# Side-chain swaps in an antibody Fv against a DUF4258 protein

The starting design is an antibody Fv modelled against a DUF4258 domain-containing protein from Micromonosporaceae.

Target: MPELWPEGTEWDDGNFGHATAHGISADEIDQVIANGPVYRRNKRGRSADYLALGTTDGGRRVVVAVEWRPATRRVRPITAWEEGQ

Starting design: VH: DVQLQESGPSLVKPSQTLSLTCSVTGDSITSTFWSWIRKFPGNRLEYMGYVSYKGDTEYNPSLKSRISITRDTSKNQYYLDLNSVTTEDTATYYCANGNKGYWGQGTLVTVSA VL: DIVLTQSPATLSVTPGNSVSLSCRASQSVDDFLHWYQQKSHESPRLLIKYATQSMSGIPSRFSGSGSGTDFTLSINSVETEDFGMYFCQQNKDPPYTFGGGTKLEIK

Modelled complex:
Amino acid sequence: MPELWPEGTEWDDGNFGHATAHGISADEIDQVIANGPVYRRNKRGRSADYLALGTTDGGRRVVVAVEWRPATRRVRPITAWEEGQ
Amino acid sequence: DVQLQESGPSLVKPSQTLSLTCSVTGDSITSTFWSWIRKFPGNRLEYMGYVSYKGDTEYNPSLKSRISITRDTSKNQYYLDLNSVTTEDTATYYCANGNKGYWGQGTLVTVSA
Amino acid sequence: DIVLTQSPATLSVTPGNSVSLSCRASQSVDDFLHWYQQKSHESPRLLIKYATQSMSGIPSRFSGSGSGTDFTLSINSVETEDFGMYFCQQNKDPPYTFGGGTKLEIK
Repeated sequence: MPELWPEGTEWDDGNFGHATAHGISADEIDQVIANGPVYRRNKRGRSADYLALGTTDGGRRVVVAVEWRPATRRVRPITAWEEGQ
Repeated sequence: DVQLQESGPSLVKPSQTLSLTCSVTGDSITSTFWSWIRKFPGNRLEYMGYVSYKGDTEYNPSLKSRISITRDTSKNQYYLDLNSVTTEDTATYYCANGNKGYWGQGTLVTVSA
Repeated sequence: DIVLTQSPATLSVTPGNSVSLSCRASQSVDDFLHWYQQKSHESPRLLIKYATQSMSGIPSRFSGSGSGTDFTLSINSVETEDFGMYFCQQNKDPPYTFGGGTKLEIK
């Protein structure tokens, strides 16, 4: 498993609308990242490097696809969806 | 519906500050990202910068420290200041919300002595 | 800066025919590529966001394709109201940039 210890998220005019398009808010994505999710590498050729698997403060189980930003030690959310079974 | 409307002077002298207002209706400026974009004569578009839903800003490095984007959430407005203008800053200025594709009508600002 | 190169610069077409407009990025922008139409004296109109997602109210004859560096806007059976300028725009990495445009004009 990748050992990522991000200091938080990065939001910009490029990723805000893309990452929140599937009903998971930016605040909920921030919560998932802050709550110590499990990281897995994303599939090769995908824009986002990692998947963060975790929960919101409200208990929603969410997967967030993120880019790792080593200069700031933050993750940049690209897309997010509720984990479905 | 969301509407954006630019306002400000149409003529600015070289070395002065170009100041524009974007008035937003139909959405809160604290809900998303809001930007300024300009179109030069000859159909070249330039993304100038944005203000985030939290009030954070990011600017095109080509404008360096000449640009400032600010907002007033009580008026639901955001602003462009461009310092030390030259005739090369003559352009049509747009305020925009890129996520929803909403643009103002644009305002032509001419920089001339 | 990511350079977006649009080709052709001008595209002459008889109404009823179909056309494709090209946008090439100098490095991958993934699907962070958007298409705008701008007619004379109007503001830009967002047609397609994120390479392929048509905006609400855009006629079905407009479609986008591609990812990475090569993108296409297709217009099936061009209508007279379609003439004007078309721009691509990327927001993958700052500074966000626009292509130089393609002018679609009547043949």

Numbering runs sequentially along each chain, not by an antibody scheme. Binder residues carry VH or VL; unprefixed residues are the target's.

VH aromatics sit against Trp11, Asp12, Asp13 and Phe16. VL covers Gly14 and His18, and its third CDR loop reaches Asp12 and the charged group of Glu67, Arg69 and Arg76.

Every structure and outcome here is computed, not measured. Each step starts from the incumbent, the best design so far.

## Step 1: VL D31S + Y50H + D93Y

VL Asp31 hydrogen-bonds to His18, VL Tyr50 bonds to the Gly14 and His18 backbone, and VL Asp93 forms a salt bridge with Arg69. These swaps probably impair binding and are dropped.

VL His50 still rests on His18, but those polar links disappear, which likely explains the decline.

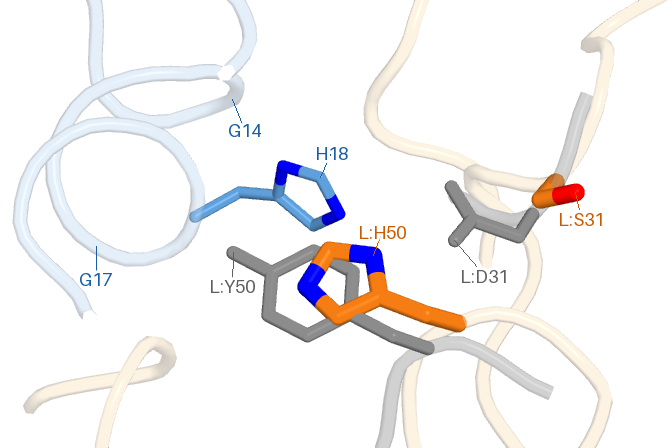
VL Y50H + D31S near Gly14, Gly17 and His18, with old side chains gray, new ones orange and target residues blue. Dashes in these pictures mark polar contacts in a single prediction; a bond that most other predictions lack is treated as absent in the text.

## Step 2: VH T32V + Y53I + VL K92Y

VH Thr32 grazes Phe16, VH Tyr53 leans on it, and VL Lys92 pairs with Glu67. The predicted outcome is a large decline in binding, so the incumbent stays.

No reliable pose emerges to explain this, although tyrosine cannot replace lysine's charge.

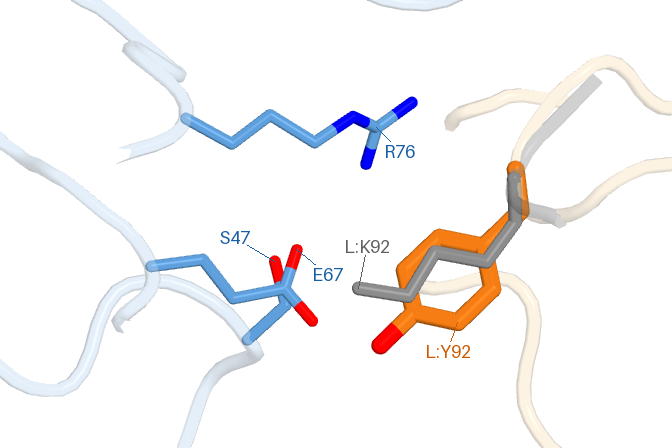
VL K92Y beside Ser47, Glu67 and Arg76.

## Step 3: VH Y50W + VL F32Y + Y50F

VH Tyr50 lies against Asp12 and Asp13, VL Phe32 touches Gly14, Asn15, His18 and Ile78, and VL Tyr50 bonds to target backbone. The swaps leave a much weaker predicted binder and are discarded.

VH Trp50 keeps the same neighbours, VL Phe50 loses the backbone bonds, and VL Tyr32 bonds to Ser47 and Arg76. Its new hydroxyl may compete with VL Lys92, whose backbone bond to Arg76 disappears.

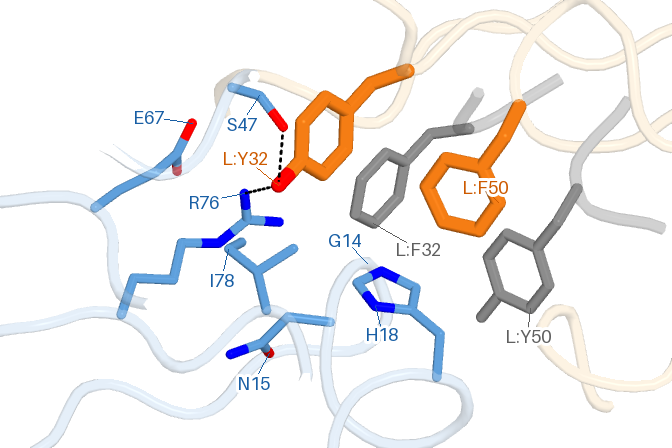
VL F32Y + Y50F with Gly14, His18, Ser47 and Arg76.

## Step 4: VH F33W + VL Y50N + N91T

VH Phe33 touches Trp11 through Asp13 and Phe16, VL Tyr50 covers His18, and VL Asn91 meets Gly14. Introducing these swaps sharply lowers predicted affinity, and the incumbent stands.

The Fv cannot be placed confidently, so crowding by the larger tryptophan is only a guess.

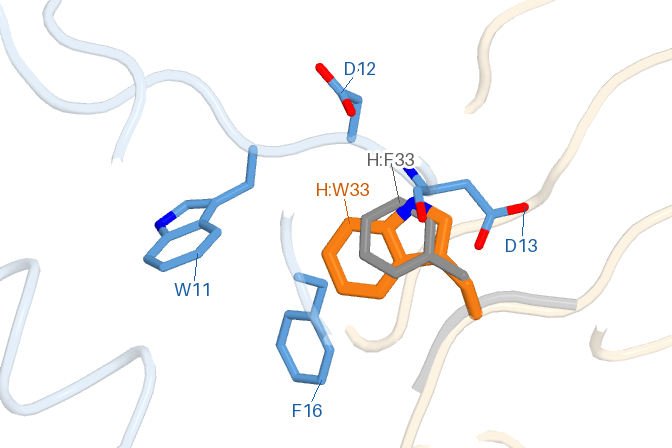
VH F33W among Trp11, Asp12, Asp13 and Phe16.

## Step 5: VL D31E + K92R

VL Asp31 bonds to His18, and VL Lys92 pairs with Glu67. Following the swaps, the complex shows improved predicted binding, and both carry forward.

VL Glu31 keeps the hydrogen bond and now also lies against His18, while VL Arg92 preserves the salt bridge. VL Asp30 no longer sits near the like-charged Glu67, though VL Tyr50 loses its Gly14 bond. The same charges on longer side chains may reach their partners more comfortably.

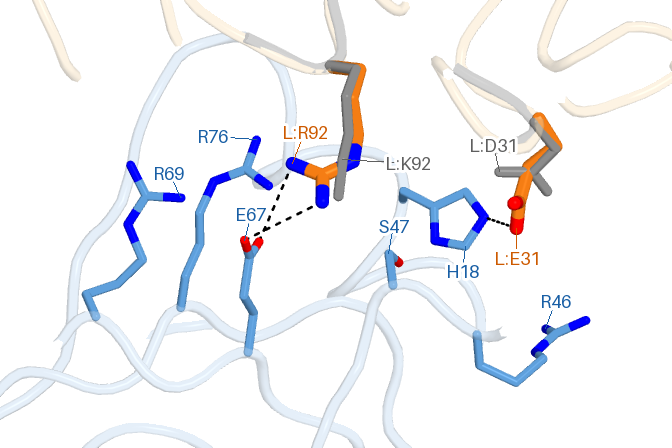
VL K92R + D31E with His18, Glu67 and Arg76.

## Step 6: VH F33Y + Y50N + VL Y50W

VH Phe33 and VH Tyr50 both touch Asp12 and Asp13, while VL Tyr50 contacts His18. This variant is a stronger predicted binder than the incumbent and replaces it.

VH Tyr33 gains a bond to the Asp12 backbone, VH Asn50 only brushes Asp13, and VL Trp50 trades a backbone bond for contact with Gly17 as well as His18. The added hydroxyl or the broader ring could be responsible, but no swap is isolated.

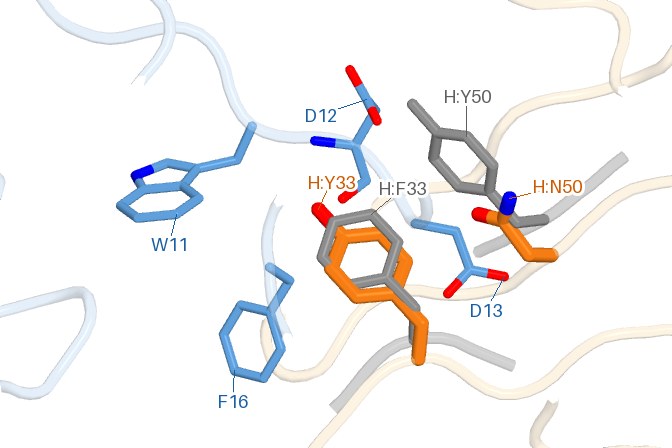
VH F33Y + Y50N near Asp12, Asp13 and Phe16.

## Step 7: VH N99G + VL D30E + N91G

VH Asn99 grazes Gly17, VL Asp30 touches Ser47, and VL Asn91 meets Gly14. These swaps probably weaken binding and are not kept.

VL Glu30 gains hydrogen bonds to Ser47, but the new glycines touch little, and VL Phe32 leaves Gly14. The lost packing seems to outweigh the new bonds.

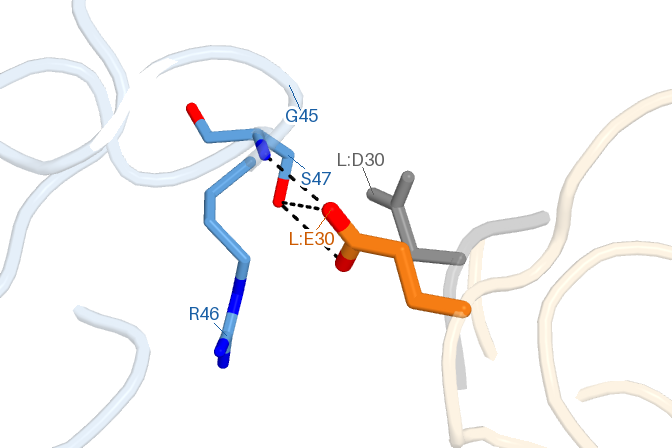
VL D30E beside Gly45, Arg46 and Ser47.

## Step 8: VL D93E + Y96S

VL Asp93 pairs with Arg69, and VL Tyr96 bonds to Asp12 and the backbone of Asp13 and Gly14. The computed outcome is essentially no change in binding, so the incumbent remains.

VL Glu93 keeps the salt bridge but approaches the negative Glu67, and VL Ser96 makes no lasting contact. The contacts do not explain why this is tolerated.

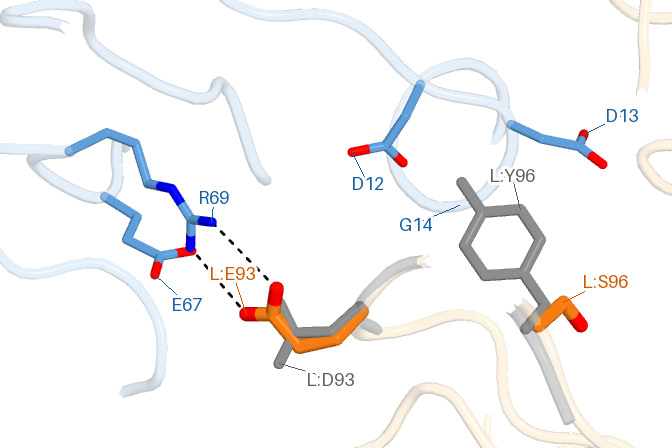
VL Y96S + D93E with Asp12, Asp13, Glu67 and Arg69.

## Step 9: VH Y53N + N99H + VL E31Q

VH Tyr53 rests on Phe16 and Ala26, VH Asn99 skims Gly17, and VL Glu31 bonds to His18. The swaps leave a far weaker predicted binder and are dropped.

Removing a ring from a hydrophobic patch is a plausible cause, but the pose is too uncertain to tell.

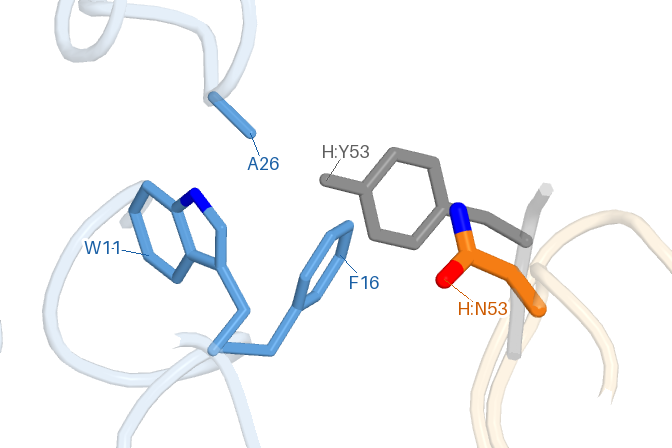
VH Y53N near Trp11, Phe16 and Ala26.

## Step 10: VH Y53M + VL D30E + Y96E

VH Tyr53 covers Phe16 and Ala26, VL Asp30 touches Ser47, and VL Tyr96 bonds along Asp12 to Gly14. Introducing these swaps greatly reduces modelled affinity, and the incumbent holds.

VH Met53 keeps only Phe16, and VL Glu30 again bonds to Ser47. VL Glu96 puts negative charge beside Asp13, and that repulsion may explain why VH Tyr33 and VH Tyr47 lose their bonds to Asp12 and Asp13.

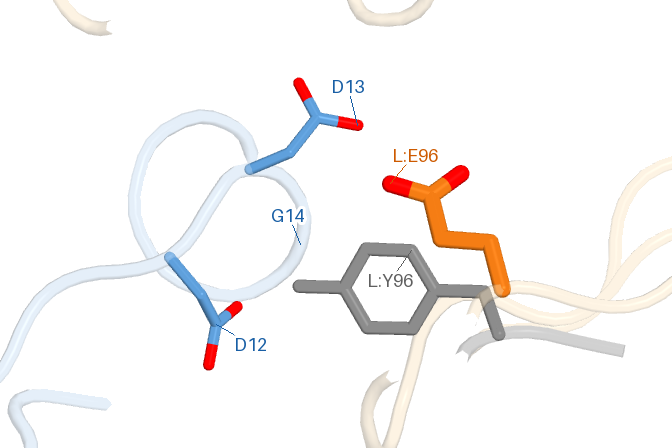
VL Y96E facing Asp12, Asp13 and Gly14.

## Step 11: VL F32V + Y96R

VL Phe32 lies on Gly14 and His18, and VL Tyr96 engages Asp12 through Gly14. Following the swaps, the complex shows severely impaired predicted binding, and neither is kept.

There is no trustworthy pose to inspect. Arginine might seem suited to two aspartates, but any attraction apparently cannot offset losing both rings.

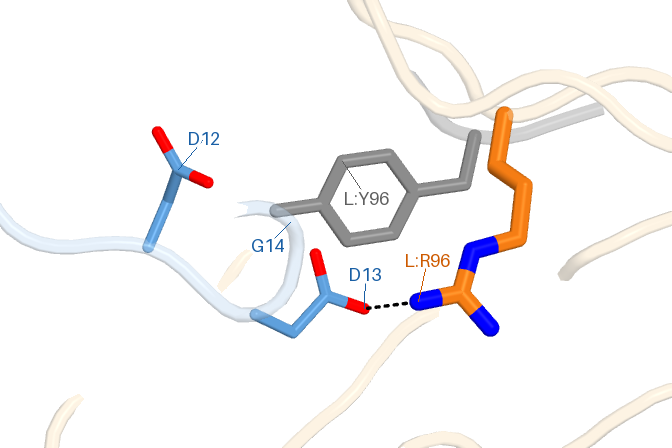
VL Y96R near Asp12, Asp13 and Gly14.

## Step 12: VL D30H + W50Q

VL Asp30 touches Ser47, and VL Trp50 spans Gly17 and His18. This variant is a weaker predicted binder than the incumbent and is set aside.

VL His30 still meets Ser47, but VL Gln50 reaches only His18, and VL Glu31 loses its hydrogen bond. A broad ring likely covers this helical surface better than a flexible amide.

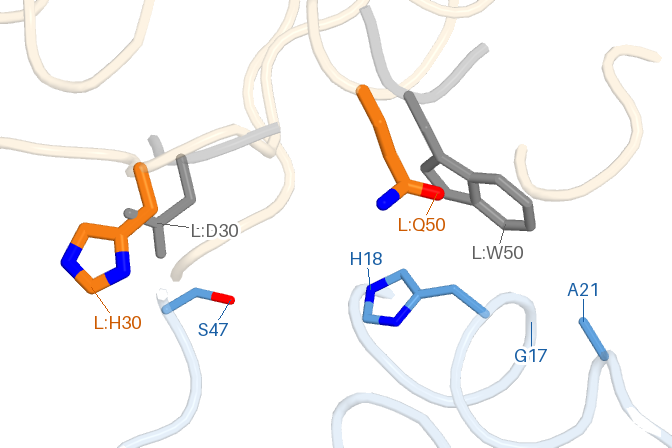
VL W50Q + D30H with Gly17, His18, Ala21 and Ser47.

## Step 13: VH Y53L + VL Y96M

VH Tyr53 contacts Phe16 and Ala26, while VL Tyr96 bonds along Asp12 to Gly14. The pair probably impairs binding heavily, so the incumbent stays.

VH Leu53 loses Ala26, and VL Met96 only skims Asp12 and Gly14. Neighbouring hydrogen bonds rearrange, suggesting that hydrophobicity alone does not reproduce the two tyrosines' fit.

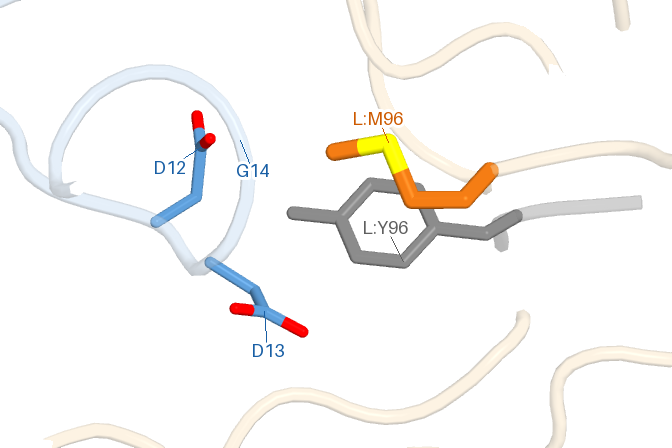
VL Y96M beside Asp12, Asp13 and Gly14.

## Step 14: VH T32D + G98I + VL N91H

VH Thr32 touches Phe16, VH Gly98 has no stable target contact, and VL Asn91 meets Gly14. The predicted outcome is improved binding, and this becomes the incumbent.

VH Asp32 stays on Phe16, VH Ile98 brushes Asp13, and VL His91 bonds to both the side chain and backbone of Asp13. VH Ser35 replaces VH Tyr47 as another Asp13 partner. Burying a carboxylate is costly without hydrogen-bond donors, so better pairing of Asp13 is a likely reason, though the three swaps cannot be separated.

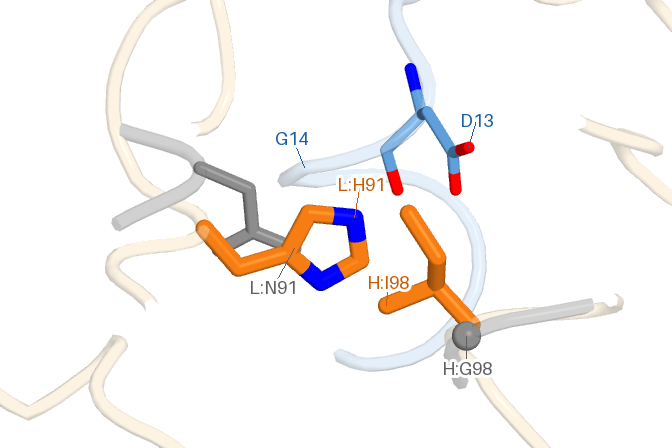
VL N91H + VH G98I around Asp13 and Gly14.

## Step 15: VL D30N + R92E + Y96L

VL Asp30 touches Ser47, VL Arg92 pairs with Glu67, and VL Tyr96 bonds along Asp12 to Gly14. The swaps leave a much weaker modelled binder and are discarded.

VL Asn30 stays on Ser47. VL Glu92 gains a salt bridge to Arg76 but faces the like-charged Glu67, and VL Leu96 touches Asp13 without hydrogen bonds. Repulsion and lost bonds may both contribute.

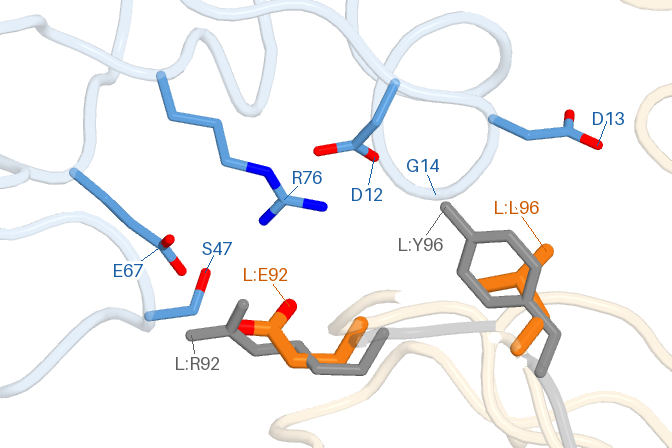
VL R92E + Y96L with Asp12, Asp13, Glu67 and Arg76.

## Step 16: VH N99G + VL Y96S

VH Asn99 now bonds to Asp13 and rests on Gly17, while VL Tyr96 engages Asp12 through Gly14. Introducing the pair sharply decreases predicted affinity, and the incumbent stands.

Neither new residue holds a target contact. VL Y96S is tolerated in step 8, which casts suspicion on VH N99G, but the surrounding design differs too.

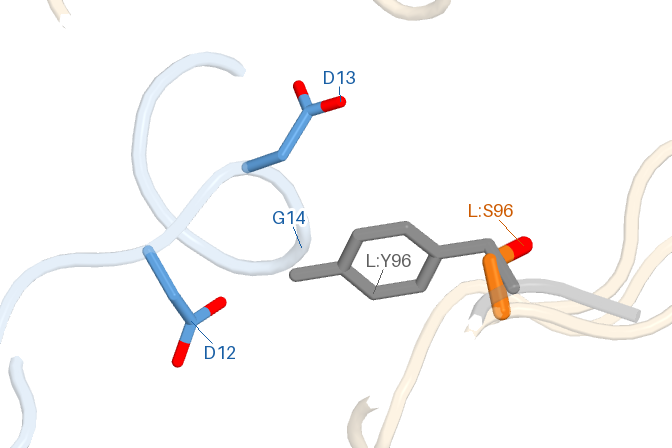
VL Y96S near Asp12, Asp13 and Gly14.

## Step 17: VH Y33F + N99G + VL H91D

VH Tyr33 lies on Asp12, Asp13 and Phe16, while VH Asn99 and VL His91 bond to Asp13. This variant is a far weaker predicted binder than the incumbent and is dropped.

VH Phe33 adds contact with Trp11, but VH Gly99 merely grazes Asp13, and VL Asp91 touches only Gly14. VH Tyr47 takes over from VH Ser35, yet Asp13 is probably left short of donors.

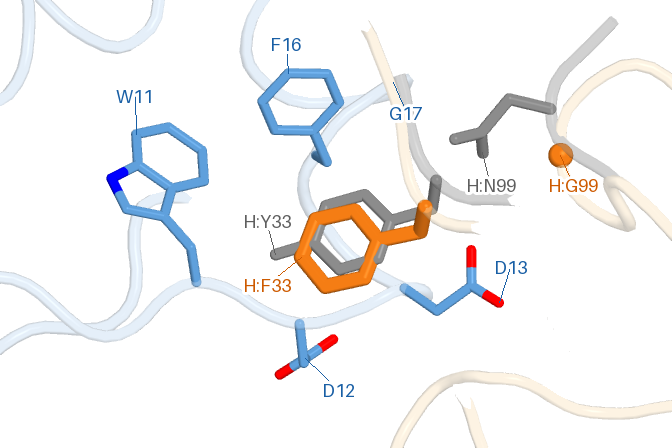
VH Y33F + N99G with Trp11, Asp13, Phe16 and Gly17.

## The final design and what the target wants

The best design comes from step 14 and is predicted to bind far better than the start, with a confidently modelled interface. It carries VH T32D + F33Y + Y50N + G98I and VL D31E + Y50W + N91H + K92R.

Final design: VH: DVQLQESGPSLVKPSQTLSLTCSVTGDSITSDYWSWIRKFPGNRLEYMGNVSYKGDTEYNPSLKSRISITRDTSKNQYYLDLNSVTTEDTATYYCANINKGYWGQGTLVTVSA VL: DIVLTQSPATLSVTPGNSVSLSCRASQSVDEFLHWYQQKSHESPRLLIKWATQSMSGIPSRFSGSGSGTDFTLSINSVETEDFGMYFCQQHRDPPYTFGGGTKLEIK

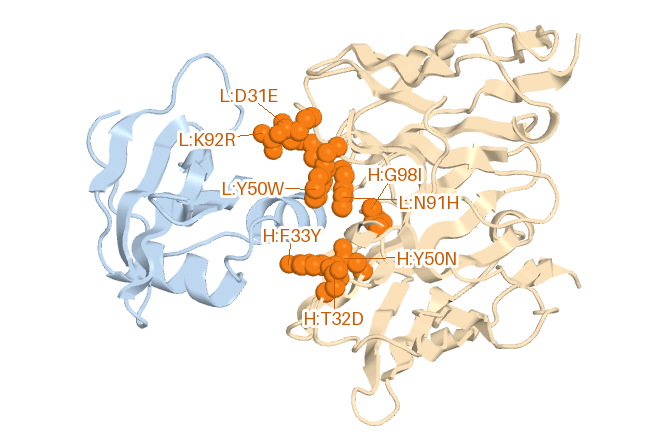
The final complex, with the target pale blue, the binder pale orange and side chains that differ from the start as orange spheres.

Because the swaps come in groups, each position's preference is an inference. The predictions favor hydrogen-bond donors around Asp12 and Asp13, supplied by VL His91, VL Tyr96, VH Ser35 and VH Asn99. They favor aromatic cover on the adjoining helix: VH Tyr33 and VH Tyr53 on Phe16, and VL Phe32 and VL Trp50 on His18. They also favor long charged side chains, with VL Glu31 reaching His18 and VL Arg92 pairing with Glu67.

The same predictions argue against acids at VL 91, 92 or 96, glycine at VH 99, and trading interface rings for non-aromatic side chains, although one variant tolerates serine at VL 96. Extra bonds to Ser47 rescue no design that gains them, so the contacts from Asp12 to His18 are the ones to protect first.